The starting design is a 90-residue minibinder set against guanylate kinase from Bacteroidota.

Target sequence: MNKVIIFSAPSGSGKTTLVKHSLENFPHLEFSISATTRAPREGEAHGKDYYFLTPDEFRKKISEDAFVEHEEVYADKFYGTLKSEIERIWKNGKTVIFDVDVVGGVNLKKIFGDQAISIFIAPPSIEELEKRLIKRNTDSLETIKTRVNKAQEELGYQHLFDQVLINDDLETAKKEIENIISNFTEK

Starting binder: MSAEELLEEILQRFLDELDAVDDDDDDAMYSVFNRFLRELGIEPKSRRVGRRQFRVSGRIIRQRLRDTMRSIVEENREELVRRLEEAMEQ

The predicted pose of the binder on its target:
């Protein structure tokens, strides 16, 4: 009932597309709303875009161990994920989605244990990833090589995930992610 | 070019450079952020200290840094413009 889905991927593996597809096909999935101490911009609303807190309120919540993660990016500019927001999503009968880096995915799985399924989205190979990045012609060759090297390092973590989804053909990957999510959320 | 236009140009350069950083290189994102704070005459006070039970994706970090720089500029606009006016008179 109280469930979490964790998505991680090396850059260029198509994680964003598959996460968006998952949200569109499973209305019971929800991203957490982050907390921040920055002022709301025009058109933003508390409880929709962010939970807008004062720095003092944020620090009080830190002392209460109220966050799953938090960071001070600049003096008095905090961001974080409230534990109460995860509880809110669960109380509404929904599953929480995390979109995190590879190390973050491993750590979240440790935190949530059997309540979580962790999904690593991989390219078919490093060679194919490099070919895709070159074909896009959006980055320099130097930047592409850096991204490929980091992706190779991150692929070394895939054995720590509950599921490895190889994103070769997008339509096939969409069906596979649907099956993974359906099987997990029906338990 | 007015000081206000220069401030907006500096902000746009920050956003462009930040967007060019790889999603998985958050150290580079913070380095860009801190360099542009110094260009504005603001001492970097970025603290990568906190209790992190997991690390959010680099795309989220990039958005947090984009939003934070905009907030800093908005909150300090009059002072920043004045500093730039003085620098341009030299």
């Amino acid at each position: 009932m109280n469930k979490v889905i964790i998505f991680s991927a090396p850059s260029g593996s198509g994680k964003t597309t598959l996460v968006k597809h998952s949200l569109e096909n499973f209305p019971h999935l929800e991203f957490s709303i982050s907390a921040t101490t920055r002022a709301p911009r025009e058109g933003e609303a508390h409880g929709k875009d962010y939970y807008f807190l004062t720095p003092d309120e944020f620090r009080k919540k830190i002392s209460e161990d109220a966050f799953v993660e938090h960071e001070e990016v600049y003096a008095d500019k905090f961001y974080g994920t409230l534990k109460s927001e995860i509880e809110r999503i669960w109380k509404n009968g929904k599953t929480v989605i995390f979109d995190v880096d590879v190390v973050g995915g491993v750590n979240l799985k440790k935190i949530f244990g059997d309540q979580a399924i962790s999904i690593f989205i991989a390219p078919p190979s490093i060679e194919e990833l490099e070919k895709r990045l070159i074909k896009r012609n959006t980055d320099s060759l130097e930047t592409i090589k850096t991204r490929v090297n980091k992706a190779q390092e991150e692929l070394g973590y895939q054995h720590l995930f509950d599921q490895v989804l190889i994103n070769d053909d997008l339509e096939t990957a969409k069906k596979e992610i649907e099956n993974i999510i359906s099987n997990f959320t029906e338990k | 070019m007015s000081a206000e236009e220069l401030l907006e140009e500096i902000l746009q350069r920050f956003l462009d450079e930040l967007d060019a950083v790889d999603d998985d290189d958050d150290d580079a994102m913070y380095s860009v952020f801190n360099r542009f704070l110094r260009e504005l005459g603001i001492e970097p006070k970025s603290r990568r200290v906190g209790r992190r039970q997991f690390r959010v994706s680099g795309r989220i970090i990039r958005q947090r840094l984009r939003d934070t720089m905009r907030s800093i500029v908005e909150e300090n606009r009059e002072e920043l413009v004045r500093r730039l006016e003085e620098a341009m008179e030299q």

The binder's Phe33, Leu37, Ile42 and Ile72 gather around the target's Tyr74. A binder loop lays Phe54 against the target's Val100 and Leu108, while the third helix pairs charges with the target's Glu69, Arg38 and Arg41. Every structure and binding effect we discuss is computed, not measured, and may be mistaken. Throughout, changed residues belong to the binder and their partners to the target.

## Variant 1

We begin with p.Gly50Tyr, p.Asp67Val and p.Thr68Phe. Gly50 grazes His70, Asp67 forms a salt bridge with Arg38, and Thr68 touches Val73 and Lys77 and hydrogen-bonds to Tyr79. If tested, this variant should come out behind the starting design. Both new rings add packing, but valine cannot pair with Arg38, which may outweigh that gain.

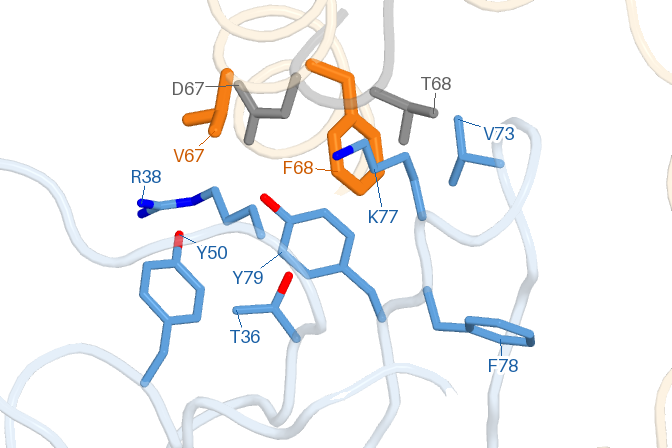
Here p.Thr68Phe and p.Asp67Val appear near Arg38, Val73 and Tyr79, with old side chains gray, new ones orange and target residues blue. The close-ups each come from a single predicted structure, whose polar contacts are dashed; the text goes by what most predictions agree on, which may be fewer bonds.

## Variant 2

In p.Ser57Arg, we replace a loop serine resting against Asp99. Placed in the starting design, this change is predicted to shift binding favorably, and it gives us our current lead. Arginine hydrogen-bonds to Ala9's backbone, forms a salt bridge with Glu154 and lies along Asp99, Val100 and Asp101. Its length and charge seem suited to this acidic patch.

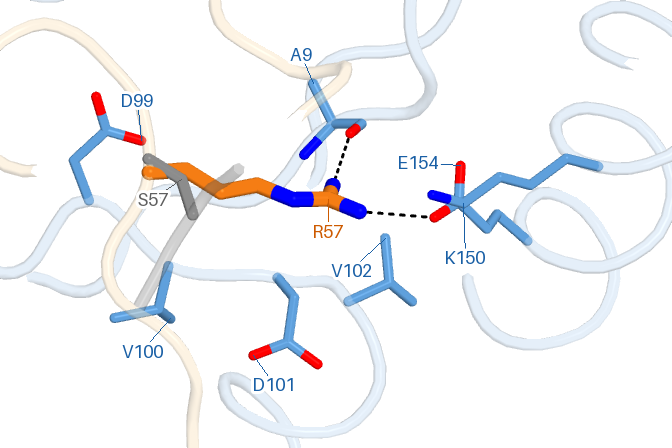
The change p.Ser57Arg is shown with Ala9, Asp99, Asp101 and Glu154.

## Variant 3

Next come p.Asp23Glu, p.Asp26Glu and p.Glu74Asn. Asp23 hydrogen-bonds to Thr16, Asp26 pairs with Lys150, and Glu74 with Arg41. The modelled interface is plausibly less stable than the current lead's. Both glutamates keep their partners, but Asn74 hardly reaches Arg41, making that lost salt bridge the likeliest cost.

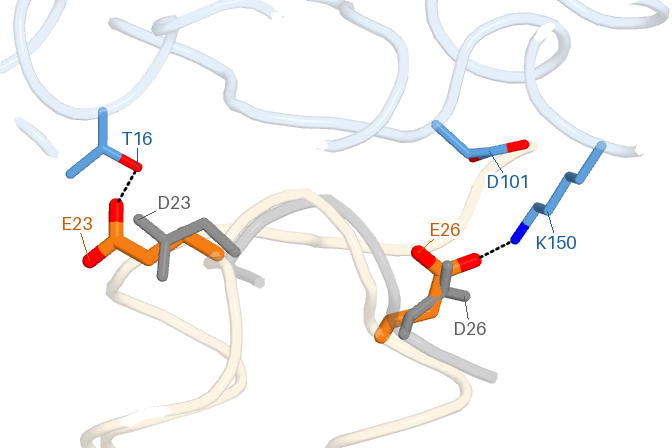
We see p.Asp23Glu and p.Asp26Glu beside Thr16 and Lys150.

## Variant 4

Consider p.Asp23Asn, p.Ser46Ile and p.Thr68Phe. Asp23 holds Thr16, Ser46 brushes Glu72, and Thr68 sits against Val73, Lys77 and Tyr79. With these changes, the binder is expected to bind far less tightly. No reliable binding arrangement emerges, so contacts cannot tell us why.

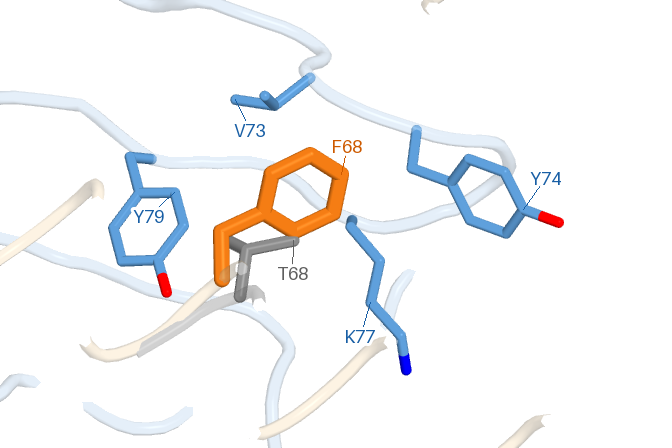
The change p.Thr68Phe is drawn with Val73, Tyr74, Lys77 and Tyr79.

## Variant 5

Now take p.Phe33Lys, p.Arg57Leu and p.Ile72Met. Phe33 rests on Val73, Arg57 reaches Ala9 and Glu154, and Ile72 touches Tyr74. In a test, this set should trail the current lead. Lys33 hydrogen-bonds to Val73's backbone and Met72 stays on Tyr74. Leu57 keeps the packing but loses Ala9 and Glu154, perhaps the costly part.

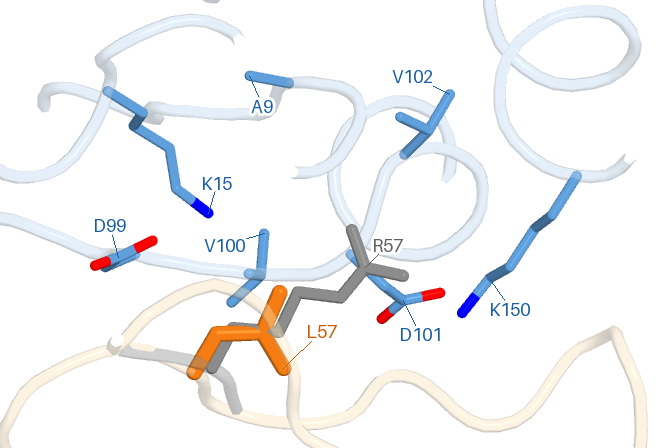
Here p.Arg57Leu appears among Ala9, Asp99, Val100 and Asp101.

## Variant 6

We turn to p.Arg47Tyr, p.Ser71Lys and p.Glu74Met. Arg47 skims Glu72, Ser71 lies loosely by Arg38, Arg41 and Lys77, and Glu74 pairs with Arg41. In the current lead, these changes shift predicted binding very unfavorably. Tyr47 gains packing on Glu72 and Tyr74, but Met74 has no lasting partner and Lys71 presses against Lys77. Removing an acid and adding a base probably suits this positive surface poorly.

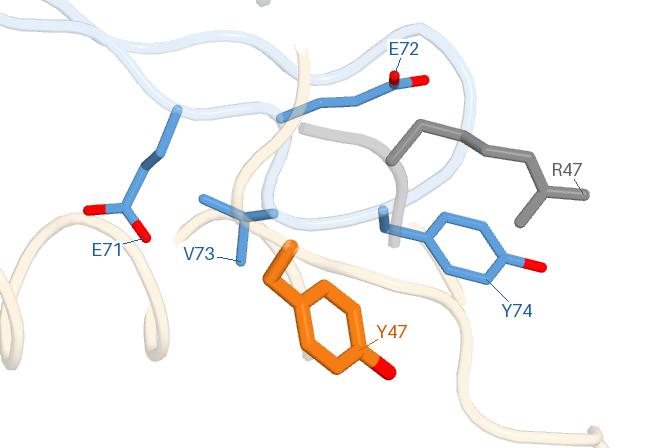
The change p.Arg47Tyr is shown by Glu72 and Tyr74, with the old binder laid onto the new pose.

## Variant 7

The change p.Gln53Glu alters a loop residue whose backbone hydrogen-bonds to Asn107. The computed interface is plausibly less stable. That bond survives, though the binder's Arg64 loses a backbone hydrogen bond to Tyr79. The local contacts offer no clear explanation.

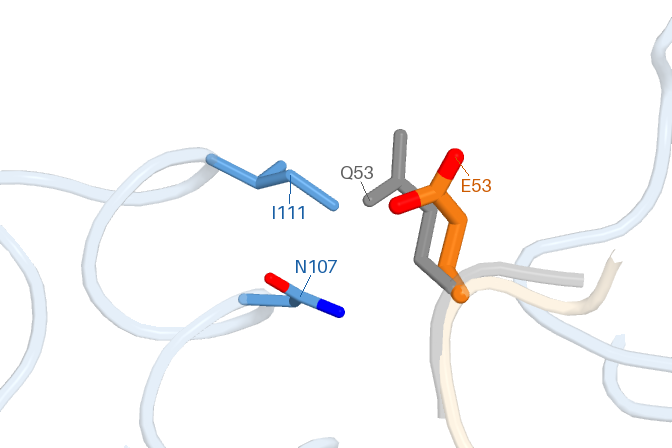
We see p.Gln53Glu with Asn107 and Ile111.

## Variant 8

Here we combine p.Asp27Gly, p.Val49Ala and p.Arg57Leu. Asp27 pairs with Lys150, Val49 grazes His70, and Arg57 links Ala9 and Glu154. We expect the resulting binder to hold less tightly. Gly27 and Ala49 make no consistent contact, and leucine again drops arginine's polar links. Either lost salt bridge could contribute.

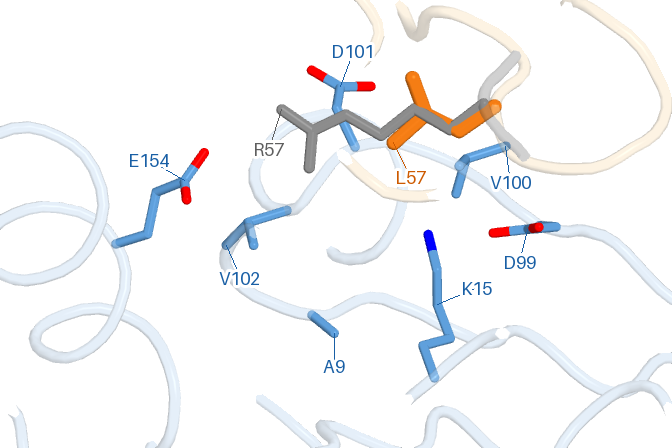
The change p.Arg57Leu is drawn with Ala9, Asp99 and Glu154.

## Variant 9

This variant carries p.Ala20Pro, p.Gln53Phe and p.Arg64Met. The backbones of Ala20 and Gln53 bond to Arg136 and Asn107, while Arg64 engages Ser34, Glu69, Tyr79 and Gly80. If tested, it should fall far behind the current lead. The binder shifts, both backbone bonds disappear, and Met64 retains only packing on Tyr79. Losing arginine's polar network is a likely factor, though proline may also strain the first helix.

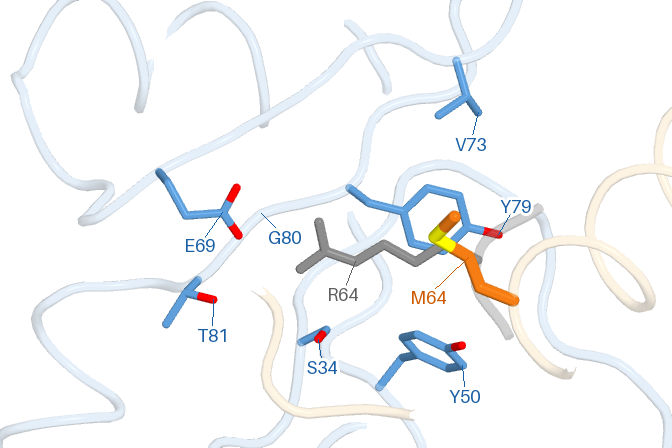
Here p.Arg64Met appears with Ser34, Glu69 and Tyr79.

## Variant 10

Now come p.Asp22His, p.Lys45Gln and p.Arg64Ala. Asp22 contacts Ser11, Gly12 and Arg136, Lys45 touches Ala75, and Arg64 ties Ser34 and Glu69 to Tyr79. Together, the changes move modelled binding sharply for the worse. His22 trades a salt bridge to Arg136 for a hydrogen bond, Gln45 bonds to Ala75's backbone, and Ala64 keeps only Tyr79. The two missing charge pairs probably matter, but we cannot separate them.

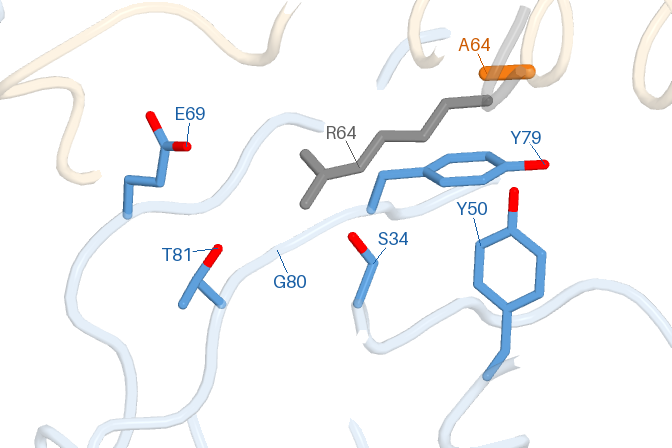
We see p.Arg64Ala near Ser34, Glu69 and Tyr79.

## Variant 11

With p.Asp67Leu, we replace a third-helix aspartate that pairs with Arg38 and Arg41 and hydrogen-bonds to Tyr50. The predicted interface is plausibly much less stable. Leucine still touches Arg38 and Tyr50 but makes none of those bonds. Because this change comes alone, it argues that the site needs negative charge more than packing.

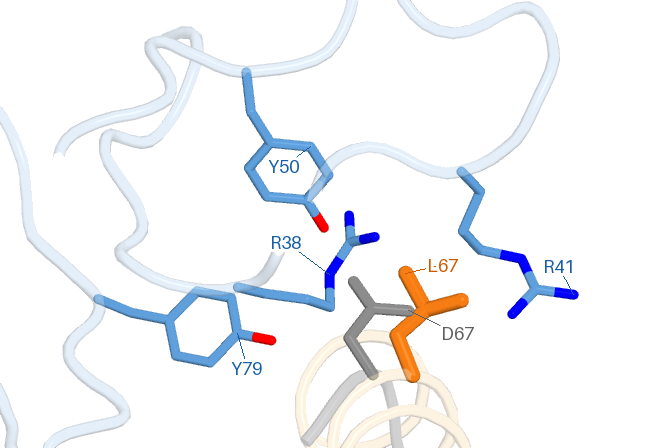
The change p.Asp67Leu is shown with Arg38, Arg41 and Tyr50.

## Variant 12

Next are p.Arg48Pro, p.Phe54Ile and p.Thr68Val. Arg48 has no regular partner, Phe54 nestles among Val68, Glu69, Val100, Gly104 and Leu108, and Thr68 contacts Val73, Lys77 and Tyr79. This binder is expected to bind more tightly, and becomes the current lead. Pro48 gains a backbone hydrogen bond with Glu72, Ile54 keeps most of the ring's contacts, and the binder's new Val68 meets Val73, Tyr74 and Tyr79. Compact hydrophobic side chains may fit well here, although no single change can claim the credit.

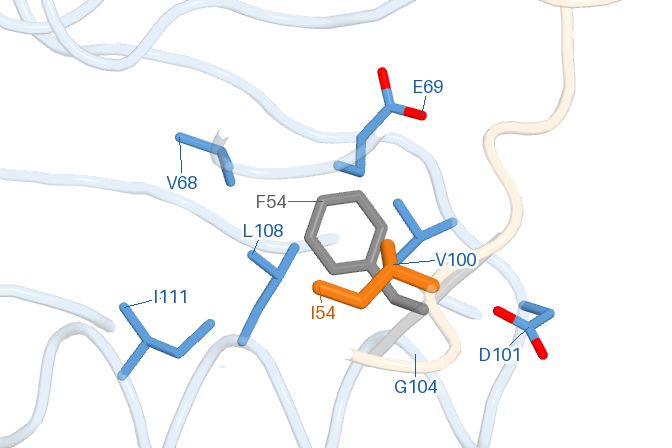
Here p.Phe54Ile appears among Glu69, Val100, Gly104 and Leu108.

## Variant 13

Consider p.Arg51Ser, p.Gln53Gly and p.Ile72Leu. Arg51 pairs with Asp65, Gln53 now only skims the region around Asn107, and Ile72 rests on Tyr74. If tested, this variant should come out ahead, so all three changes join the current lead. Ser51 packs against His70 and hydrogen-bonds to its backbone, while Gly53 and Leu72 keep their predecessors' contacts. Closer pairing with the target's strand may help, though the backbone bond at Pro48 disappears.

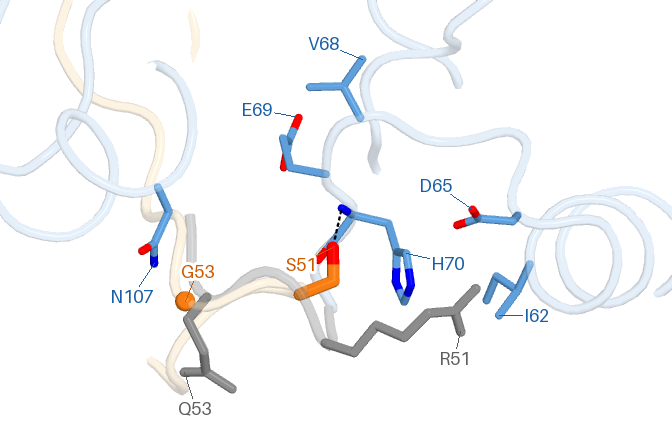
We see p.Arg51Ser and p.Gln53Gly with Asp65, His70 and Asn107.

## Variant 14

The change p.Glu75Gln neutralizes a third-helix residue paired with Lys77. Placed in the current lead, it leaves predicted binding about where it was, and is not carried forward. Glutamine hydrogen-bonds to the same lysine, which apparently serves about as well.

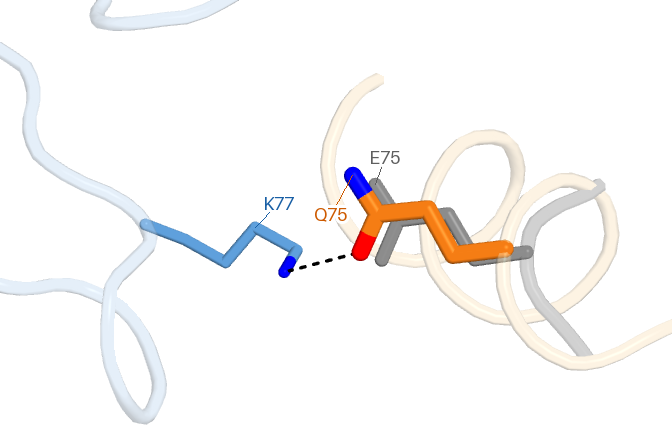
The change p.Glu75Gln is drawn beside Lys77.

## Variant 15

Now we have p.Asp26Leu, p.Glu43Ser and p.Arg64Glu. Asp26 brushes Ser11, Glu43's backbone bonds to Tyr74, and Arg64 engages Ser34, Glu69, Glu71, Tyr79 and Gly80. The modelled interface is plausibly far less stable. Leu26 finds no lasting partner, Ser43 keeps the backbone bond, and Glu64 retains only Tyr79. Putting an acid where two target glutamates had a positive partner is the likeliest problem.

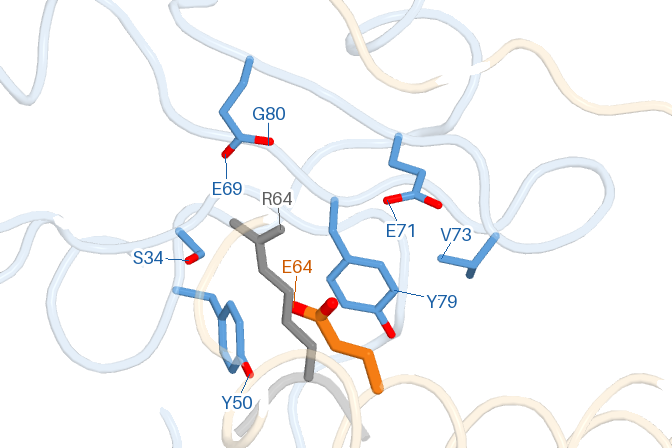
Here p.Arg64Glu appears with Ser34, Glu69, Glu71 and Tyr79.

## Variant 16

In p.Ile54Ser, we replace the loop residue lodged against Glu69, Val100, Gly104 and Leu108. With serine, the binder is expected to bind much less tightly. It loses that packing and merely grazes Asn107, presumably being too small and polar to fill the pocket.

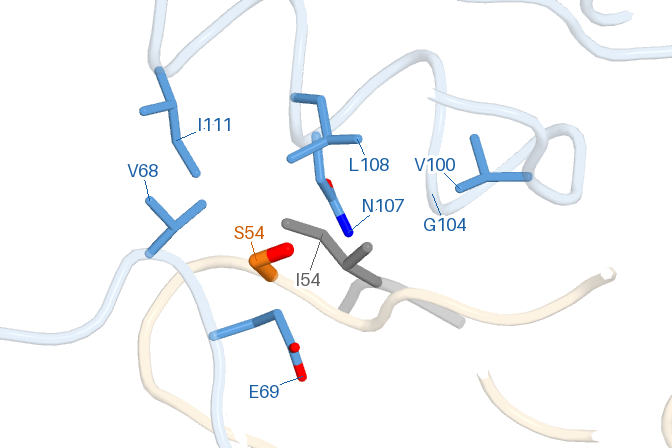
The change p.Ile54Ser is shown among Val100, Gly104, Asn107 and Leu108.

## What the target asks for

Our best design is variant 13, carrying p.Arg48Pro, p.Arg51Ser, p.Gln53Gly, p.Phe54Ile, p.Ser57Arg, p.Thr68Val and p.Ile72Leu. It is predicted to bind far better than the start, with a confidently modelled interface.

Final binder: MSAEELLEEILQRFLDELDAVDDDDDDAMYSVFNRFLRELGIEPKSRPVGSRGIRVRGRIIRQRLRDVMRSLVEENREELVRRLEEAMEQ

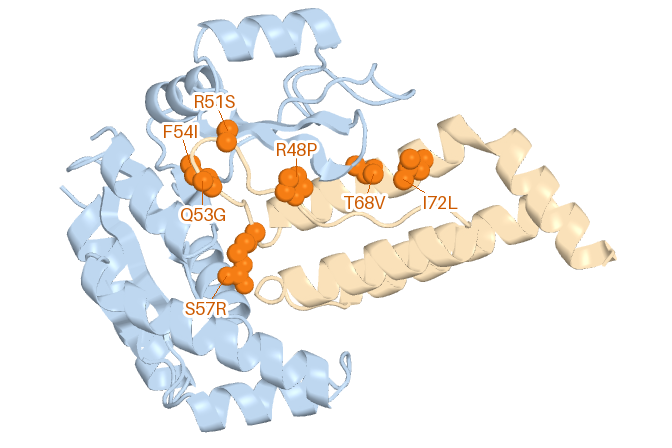
The final complex shows the target in pale blue and the binder in pale orange, with side chains that differ from the start as orange spheres.

The predictions favor a hydrophobic side chain at binder position 54 for the pocket by Val100 and Leu108, arginine at 57 to reach Ala9 and lie along Asp99 to Asp101, and aspartate at 67 for Arg38 and Arg41. Single changes support each of these.

Grouped changes, with less certainty, favor arginine at 64 for Glu69 and Glu71, glutamate at 74 for Arg41, serine at 51 against His70, and valine at 68. The best model also keeps hydrophobic residues around the target's Tyr74 and an acidic loop facing Arg136 and Arg147. Binder position 75 accepts glutamate or glutamine.

The predictions argue against serine at 54, glutamate at 53 and, tentatively, phenylalanine at 68. Above all, they discourage trading the charges at 57, 64 and 67 for hydrophobic packing.